Scientist: The target is a DinB-like domain-containing protein from Flavobacteriales: MTAELSYSFEVLGVTRNNVLNLLDELSYEQLIKVPEGFNNSILWNAVHNLTVQQLLCYRLSDLELSVDEKFIDPFKKGTTGKEVISEELIAEFKQVYITSIAQLREDYKMGLFKTFQEYTTSYNITLKSVEEVINFNNTHEGLHFGYMMALKKLVI

The starting nanobody, numbered sequentially along its chain, is: EVQLVESGGGLVQAGGSLRLSCAASGRTFNTLARGWFRQAPGKERTFVARINVGNSVAYYADSVKGRFTISRDNAKNTVYLQMNSLKPEDTAIYYCAAFVFYNVFRSEMYWGQGTQVTVSS

Predicted structure:
């Protein structure tokens, strides 16, 4: 694994820890609130980051996902997650959110990612490999973390 | 802390089958995945198969896909590798592995002592 990719994993780990700290500061009601003028909640944005990371890394590599589908379909672009959100889901998510990083790192090291379906994101960047996904994903998760920090001002 | 013990290795003719077992003991609660690797003489240890604890999804190296099946028995804390249609190139020491999570920056791979599989032509 290159030094550049190892750094990308470090950034991902730090970003997700910062998200977890934000989630831990808020009540259930604050986490699920959709403020006026917004389409989704703090919790949705956090789970959505896991959703997208899984789809971009595993689905585009023709692999089954490493996490339960309950964290995928309800949190894709254009969803709210309302039908599945619960205290129990949040508790499970917090664990999977960090263990999925360890799983991705190990999966990469053992050469699991063999093929990749080229994909142009809504960011208008074209991803051609899992290495490019891991790099780009930090930008995407950082964007959602910034969005969560703005939402926090509207729910506290 | 996780201890892994393999069994089921041996000598088999090409085209034959073997089933490897790996029993785990000790601290197993943070194990994310169980798997098998192998090391042929003079070669590096290479991935064979893995099963995720959380969703039971299995992954295989291309060289064994369709011939080997990984499975687990949670009650016995045991993982199996069913090896069918064995070839001489499958000859190796087979190591079971457990991937254990500690925190977002630290995970460890634990290994058994290995079991020899020899496939004669």
């Amino acid at each position: 694994m290159t030094a550049e990719l190892s750094y990308s994993f470090e950034v991902l780990g730090v970003t997700r820890n910062n998200v977890l700290n934000l989630l831990d500061e808020l009540s259930y009601e604050q986490l699920i609130k959709v403020p006026e003028g917004f389409n989704n909640s703090i919790l949705w944005n956090a789970v959505h980051n896991l959703t997208v990371q899984q789809l971009l890394c595993y689905r585009l590599s023709d692999l089954e996902l490493s996490v339960d589908e309950k964290f995928i379909d309800p949190f894709k672009k254009g969803t709210t997650g309302k039908e599945v959100i619960s205290e129990e889901l949040i508790a499970e998510f917090k664990q999977v959110y960090i263990t999925s990083i360890a799983q991705l790192r190990e999966d990469y090291k053992m050469g699991l990612f063999k093929t990749f379906q080229e994909y142009t994101t809504s960011y208008n960047i074209t991803l051609k490999s899992v290495e490019e996904v891991i790099n780009f994903n930090n930008t995407h998760e950082g964007l959602h973390f910034g969005y969560m920090m703005a939402l926090k001002k509207l729910v506290i | 802390e996780v201890q892994l013990v393999e069994s089921g290795g041996g000598l088999v003719q090409a085209g034959g089958s073997l089933r490897l077992s790996c029993a785990a003991s000790g601290r197993t609660f943070n194990t994310l995945a169980r798997g098998w690797f192998r090391q042929a003489p003079g070669k590096e240890r290479t991935f064979v198969a893995r099963i995720n604890v959380g969703n039971s999804v299995a992954y295989y190296a291309d060289s064994v896909k369709g011939r080997f099946t990984i499975s687990r028995d949670n009650a016995k804390n045991t993982v199996y590798l069913q090896m069918n249609s064995l070839k001489p190139e499958d000859t190796a020491i087979y190591y079971c592995a457990a991937f254990v999570f500690y925190n977002v920056f630290r995970s460890e791979m634990y290994w058994g002592q290995g079991t020899q599989v020899t496939v004669s032509s």

All structures and outcomes here are computed predictions, with nothing measured in a lab.

The first mutant is R50N in the binder's CDR2, where arginine forms a salt bridge with target D107 and rests against M110. In the computational model, does R50N tighten or loosen the complex?

Colleague: It loosens the modelled complex greatly, so we keep the starting design. No reliable binding arrangement emerges. Asparagine is uncharged and probably too short to span target D107 and M110.

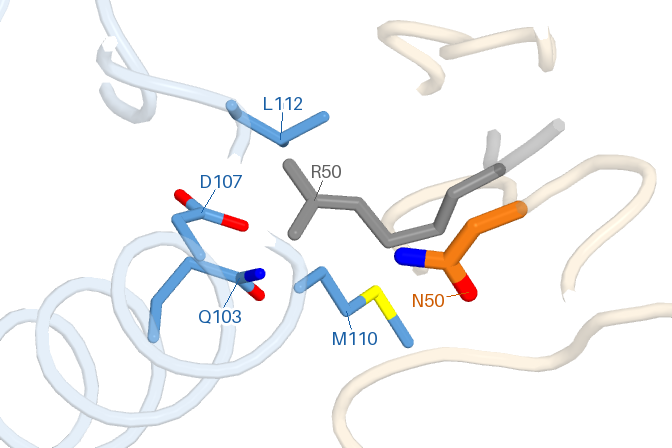
Binder R50N, with the old side chain gray, the new one orange, and target Q103, D107, M110 and L112 blue. Throughout, dashed lines are the polar contacts of just the one model drawn; a bond that most other predictions lack is treated as absent in the text.

Scientist: Binder F29, in CDR1, has no stable contact with the target. Would you expect F29S to destabilise the complex?

Colleague: No, the complex is likely stabilised, and this mutant becomes the incumbent, our best design so far. Serine makes no lasting contact either, so the contacts don't explain the gain.

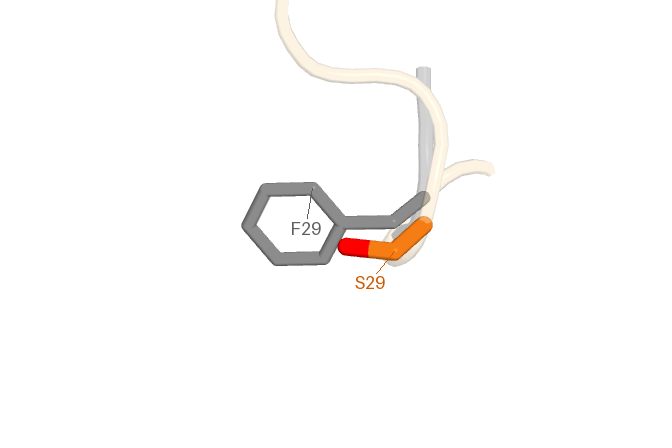
Binder F29S, with no target residue near enough to draw.

Scientist: Binder A33, also in CDR1, only grazes target Q103. Is A33S a help, a hindrance, or neither?

Colleague: A predicted help, and we keep it. Serine hydrogen-bonds to target Q103, as does binder R50 now. Binder Y59 gains a bond to the target's L65 backbone, while binder N55 and V104 lose contacts with target S66 and I101, respectively. The small hydroxyl probably gives the glutamine a partner without crowding it.

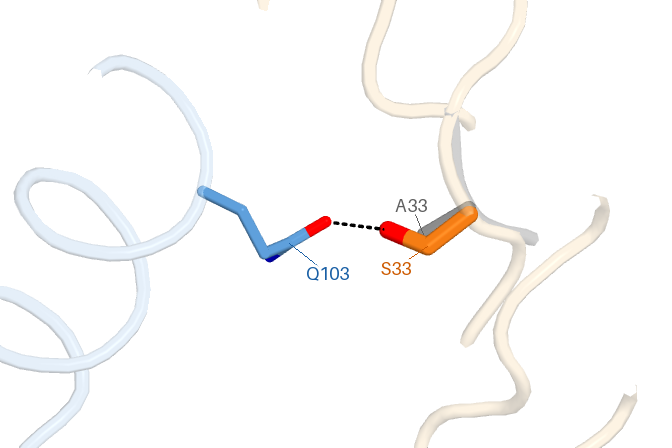
Binder A33S beside target Q103.

Scientist: Binder V57 in CDR2 leans on target E64, and F105 in CDR3 covers target G13 and V14. What's the verdict on V57I with F105L?

Colleague: Unfavourable, with much weaker predicted binding. The incumbent stays. Isoleucine just brushes target E64 and L65, leucine has no settled contact, and binder R50 loses its bond to target Q103. Leucine may cover the helix surface at glycine less well than a broad ring, though either replacement could be responsible.

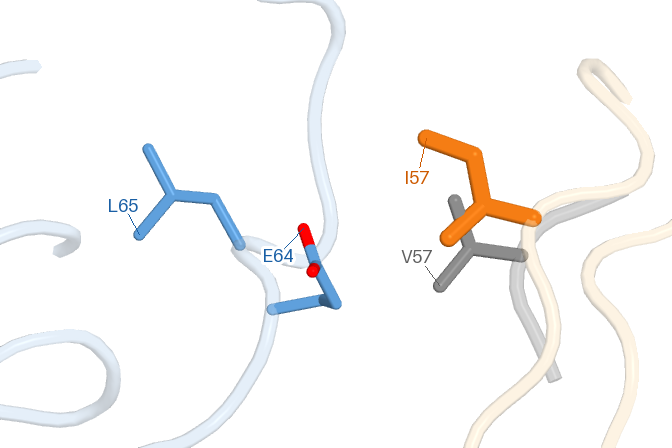
Binder V57I beside target E64 and L65.

Scientist: Binder T31 in CDR1 has no consistent target contact, while F99 in CDR3 lies against target A102, Q103 and E106. Is the T31I plus F99L mutant a stronger binder than the incumbent?

Colleague: Yes, it is predicted to be stronger, and both replacements carry forward. Position 31 still doesn't engage the target, and leucine keeps target Q103 and E106 but gives up A102. It may fit that helix more comfortably, but I can't divide the credit.

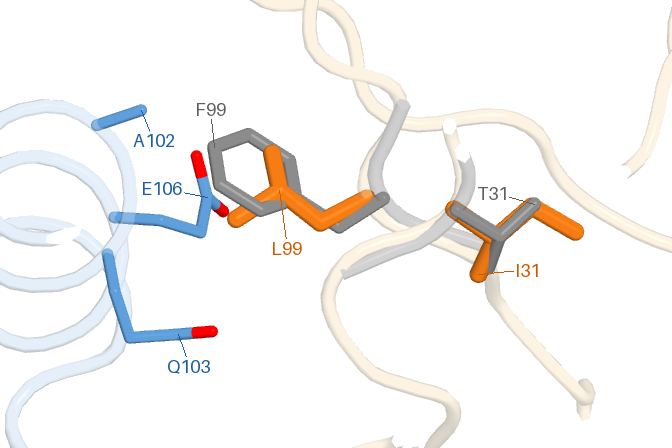
Binder F99L and T31I, with target A102, Q103 and E106.

Scientist: Binder S107 in CDR3 skims target A102 and R105. How does S107A alter the interaction?

Colleague: It leaves the computed interaction essentially unaltered, so serine stays. Alanine lightly touches target A102, and binder V104 picks up target N17. The serine hydroxyl seems to contribute little.

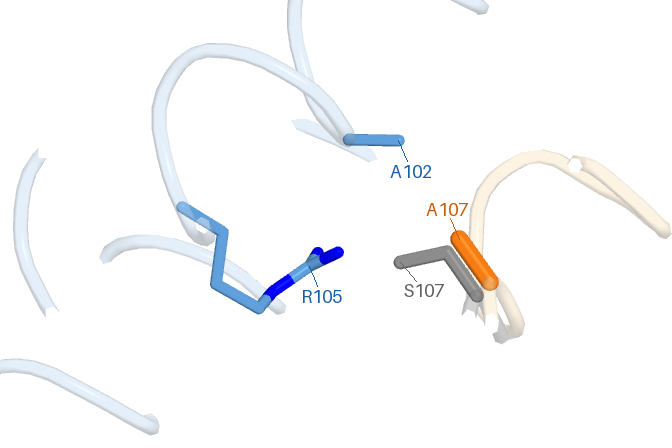
Binder S107A beside target A102 and R105.

Scientist: Binder L99 sits against target Q103 and E106. In the model, does L99Y tighten or loosen the complex?

Colleague: It loosens the modelled complex sharply, and we retain leucine. Tyrosine contacts target A102 and E106 and hydrogen-bonds to the A102 backbone, but the losses include binder S33's bond to target Q103 and binder Y59's packing against target E64. The larger side chain may shift the binder, costing more than its new bond returns.

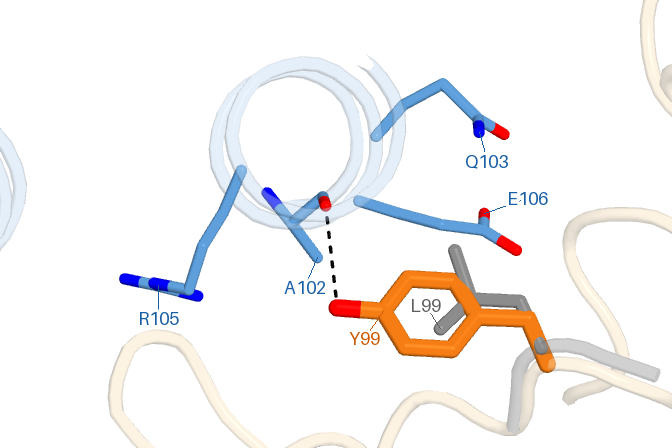
Binder L99Y among target A102, Q103, R105 and E106.

Scientist: Binder F105 lies over target G13 and V14. Would you expect F105W to destabilise the complex?

Colleague: No, stability likely stays about the same, and the incumbent stands. Tryptophan covers the same residues, suggesting that this patch accepts either ring but offers nothing for extra size.

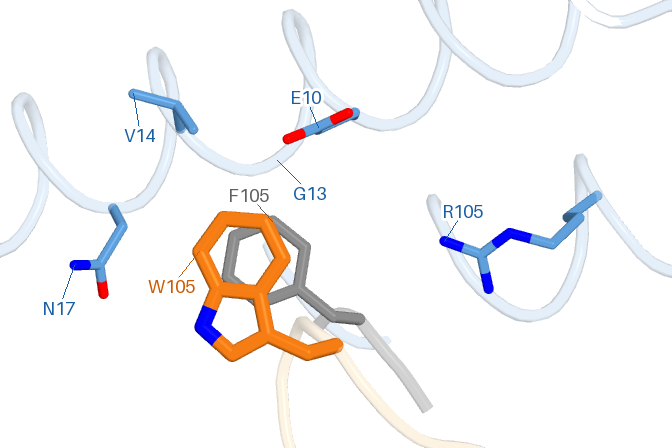
Binder F105W near target G13, V14 and N17.

Scientist: Binder R50 pairs with target D107 and touches Q103 and M110. In CDR3, V104 meets target G13 and I98. Could you give me your verdict on R50Y with V104T: help, hindrance, or neither?

Colleague: A help to predicted binding, and both join the incumbent. Tyrosine lies along target Q103, D107 and M110, hydrogen-bonding to Q103 and D107. Threonine keeps valine's contacts and adds a hydrogen bond to target N17, while binder N55 bonds to the target's L65 backbone. So the salt bridge appears dispensable. Each new side chain plausibly combines packing with a well-placed hydroxyl, though neither is tested alone.

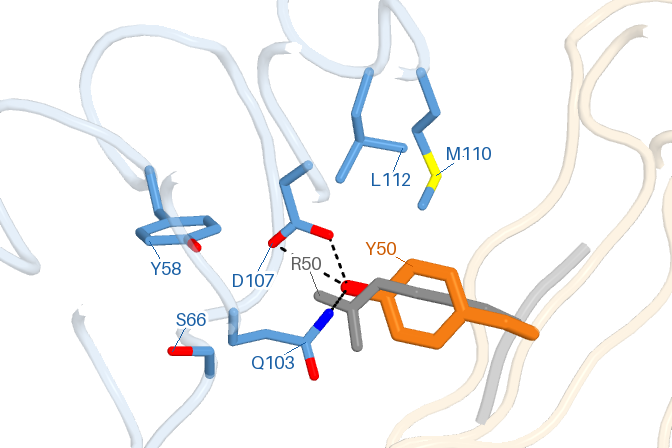
Binder R50Y with target residues including Q103, D107 and M110.

Scientist: Binder N55 in CDR2 has that bond to target L65, and binder F105 still covers target G13 and V14. What's the verdict on N55D with F105Y?

Colleague: Unfavourable, with far weaker expected binding, so neither is kept. Aspartate loses the backbone bond and merely grazes target S66, V67 and D68. Tyrosine preserves the packing and bonds to target N17, but binder Y50 loses its bond to target Q103, and binder T104 leaves target I98. I suspect aspartate, which lacks asparagine's hydrogen-bond donor and brings negative charge near target D68, but tyrosine may contribute.

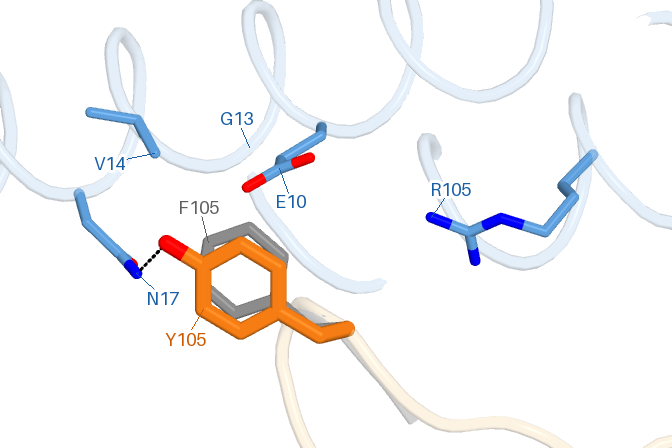
Binder F105Y near target G13, V14 and N17.

Scientist: In the binder's CDR1, L32 rests on target T99 and S33 bonds to target Q103. Is the L32S plus S33N mutant a stronger binder than the incumbent?

Colleague: No, it is predicted to be much weaker, and we drop it. Its placement on the target is too uncertain to describe contacts. Losing leucine's nonpolar surface, crowding target Q103 with asparagine, or both could be the cause.

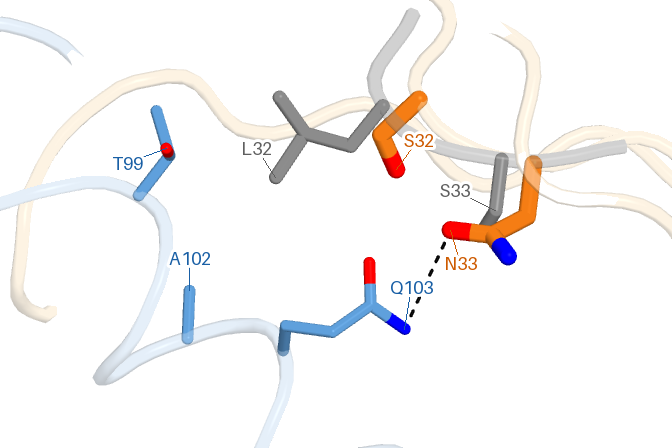
Binder L32S and S33N with target T99, A102 and Q103.

Scientist: Binder Y50 bonds to target Q103 and D107, and F101 in CDR3 nestles against target I98, T99 and A102. How does Y50D with F101V alter the interaction?

Colleague: The computed interaction is greatly diminished, so the incumbent holds. Aspartate sits close to the likewise negative target D107, and valine doesn't reach target I98. Despite some new contacts elsewhere, hydrogen bonds to target Q103 and L65 disappear. Charge repulsion and reduced hydrophobic packing are both plausible causes.

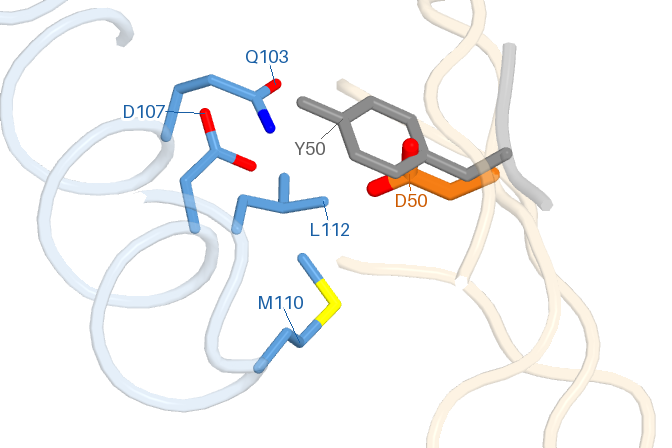
Binder Y50D beside target Q103, D107, M110 and L112.

Scientist: Binder L32 contacts target T99, and binder S107 brushes target A102 and R105. Does L32F with S107A tighten or loosen the modelled complex?

Colleague: It is predicted to loosen it severely, and neither replacement stays. There is no dependable arrangement to inspect. Since S107A alone is neutral in an earlier incumbent, the likelier cause is phenylalanine, perhaps too bulky beside target T99.

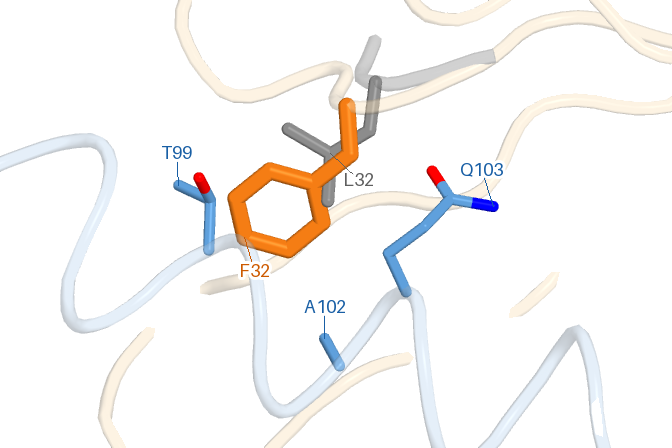
Binder L32F beside target T99, A102 and Q103.

Scientist: Binder L99 touches target Q103 and E106, and binder F101 touches target I98, T99 and A102. Would you expect L99V with F101Y to destabilise the complex?

Colleague: Yes, it is likely destabilised by a wide margin, so we discard both. Valine loses target Q103 and tyrosine loses target A102. Binder S107 gains hydrogen bonds to target R105 and E106, but binder Y50 no longer presses against target Q103, and binder Y59 loses its bond to target L65. Poorer packing along the helix may outweigh the new bonds, with either replacement potentially to blame.

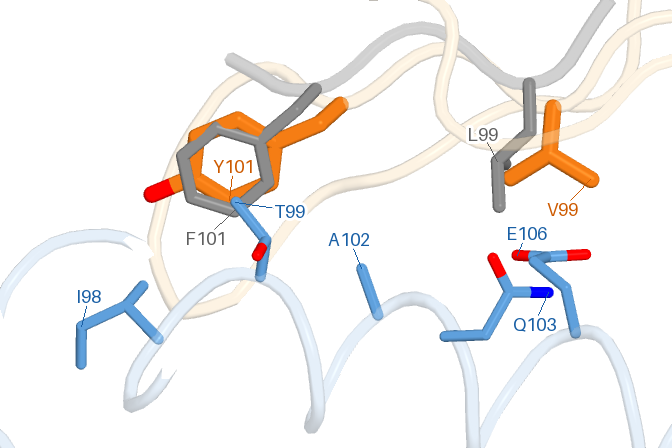
Binder F101Y and L99V with target I98, T99, A102, Q103 and E106.

Scientist: Binder S33 hydrogen-bonds to target Q103. Is S33T a help, a hindrance, or neither?

Colleague: A predicted hindrance, so serine remains. Threonine keeps the bond, but binder Y50 trades its packing against target Q103 and D107 for L112, and binder Y59 loses its packing against target E64. The added methyl group probably nudges its neighbours out of place.

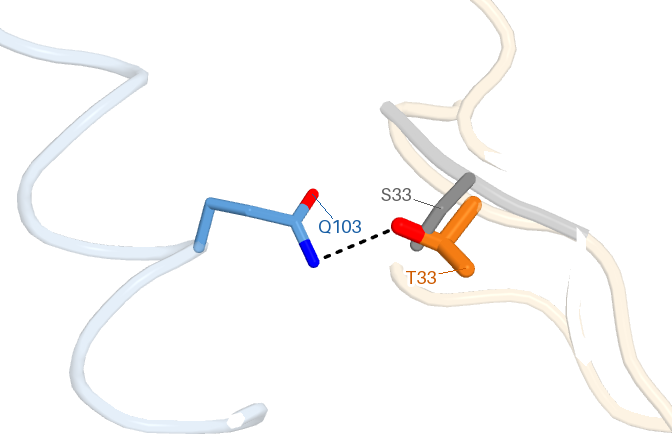
Binder S33T beside target Q103.

Scientist: Which design is best overall?

Colleague: The one carrying F29S, T31I, A33S, R50Y, F99L and V104T. It is predicted to bind far better than the start, with a confidently modelled interface: EVQLVESGGGLVQAGGSLRLSCAASGRTSNILSRGWFRQAPGKERTFVAYINVGNSVAYYADSVKGRFTISRDNAKNTVYLQMNSLKPEDTAIYYCAALVFYNTFRSEMYWGQGTQVTVSS

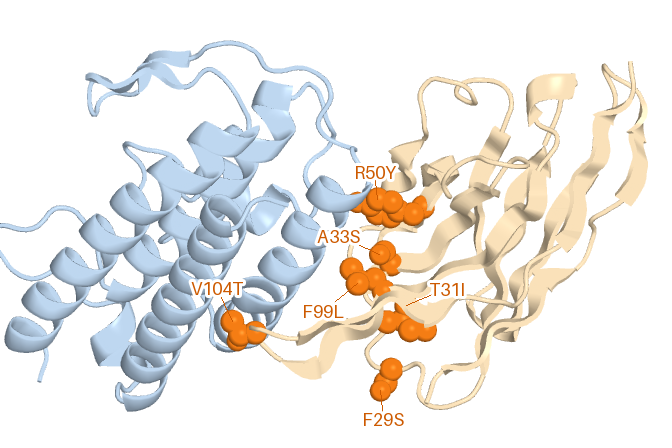
The final complex, with the target pale blue, the binder pale orange, and side chains that differ from the start as orange spheres.

Scientist: What does this target want from a binder?

Colleague: The predictions favor closely fitted packing along the target's helix from I98 to M110, with hydrogen-bond partners for Q103 and D107. On the binder, that means a small serine at 33, a long side chain such as tyrosine at 50, leucines at 32 and 99, and phenylalanine at 101. Against target G13, V14 and N17, they favor binder T104 beside phenylalanine or tryptophan at 105. Several of these preferences rest on paired replacements.

In the final model, binder N52, N55 and Y59 also hold the backbone of the target's E64 to S66 loop, and framework F37 and F47 meet target M110.

The predictions argue against short side chains at binder position 50, threonine at 33 and tyrosine at 99. More tentatively, they discourage negative charge at 50 or 55, resizing L32, and removing the rings at 101 or 105. They favor new hydrogen bonds when most of the surrounding packing survives.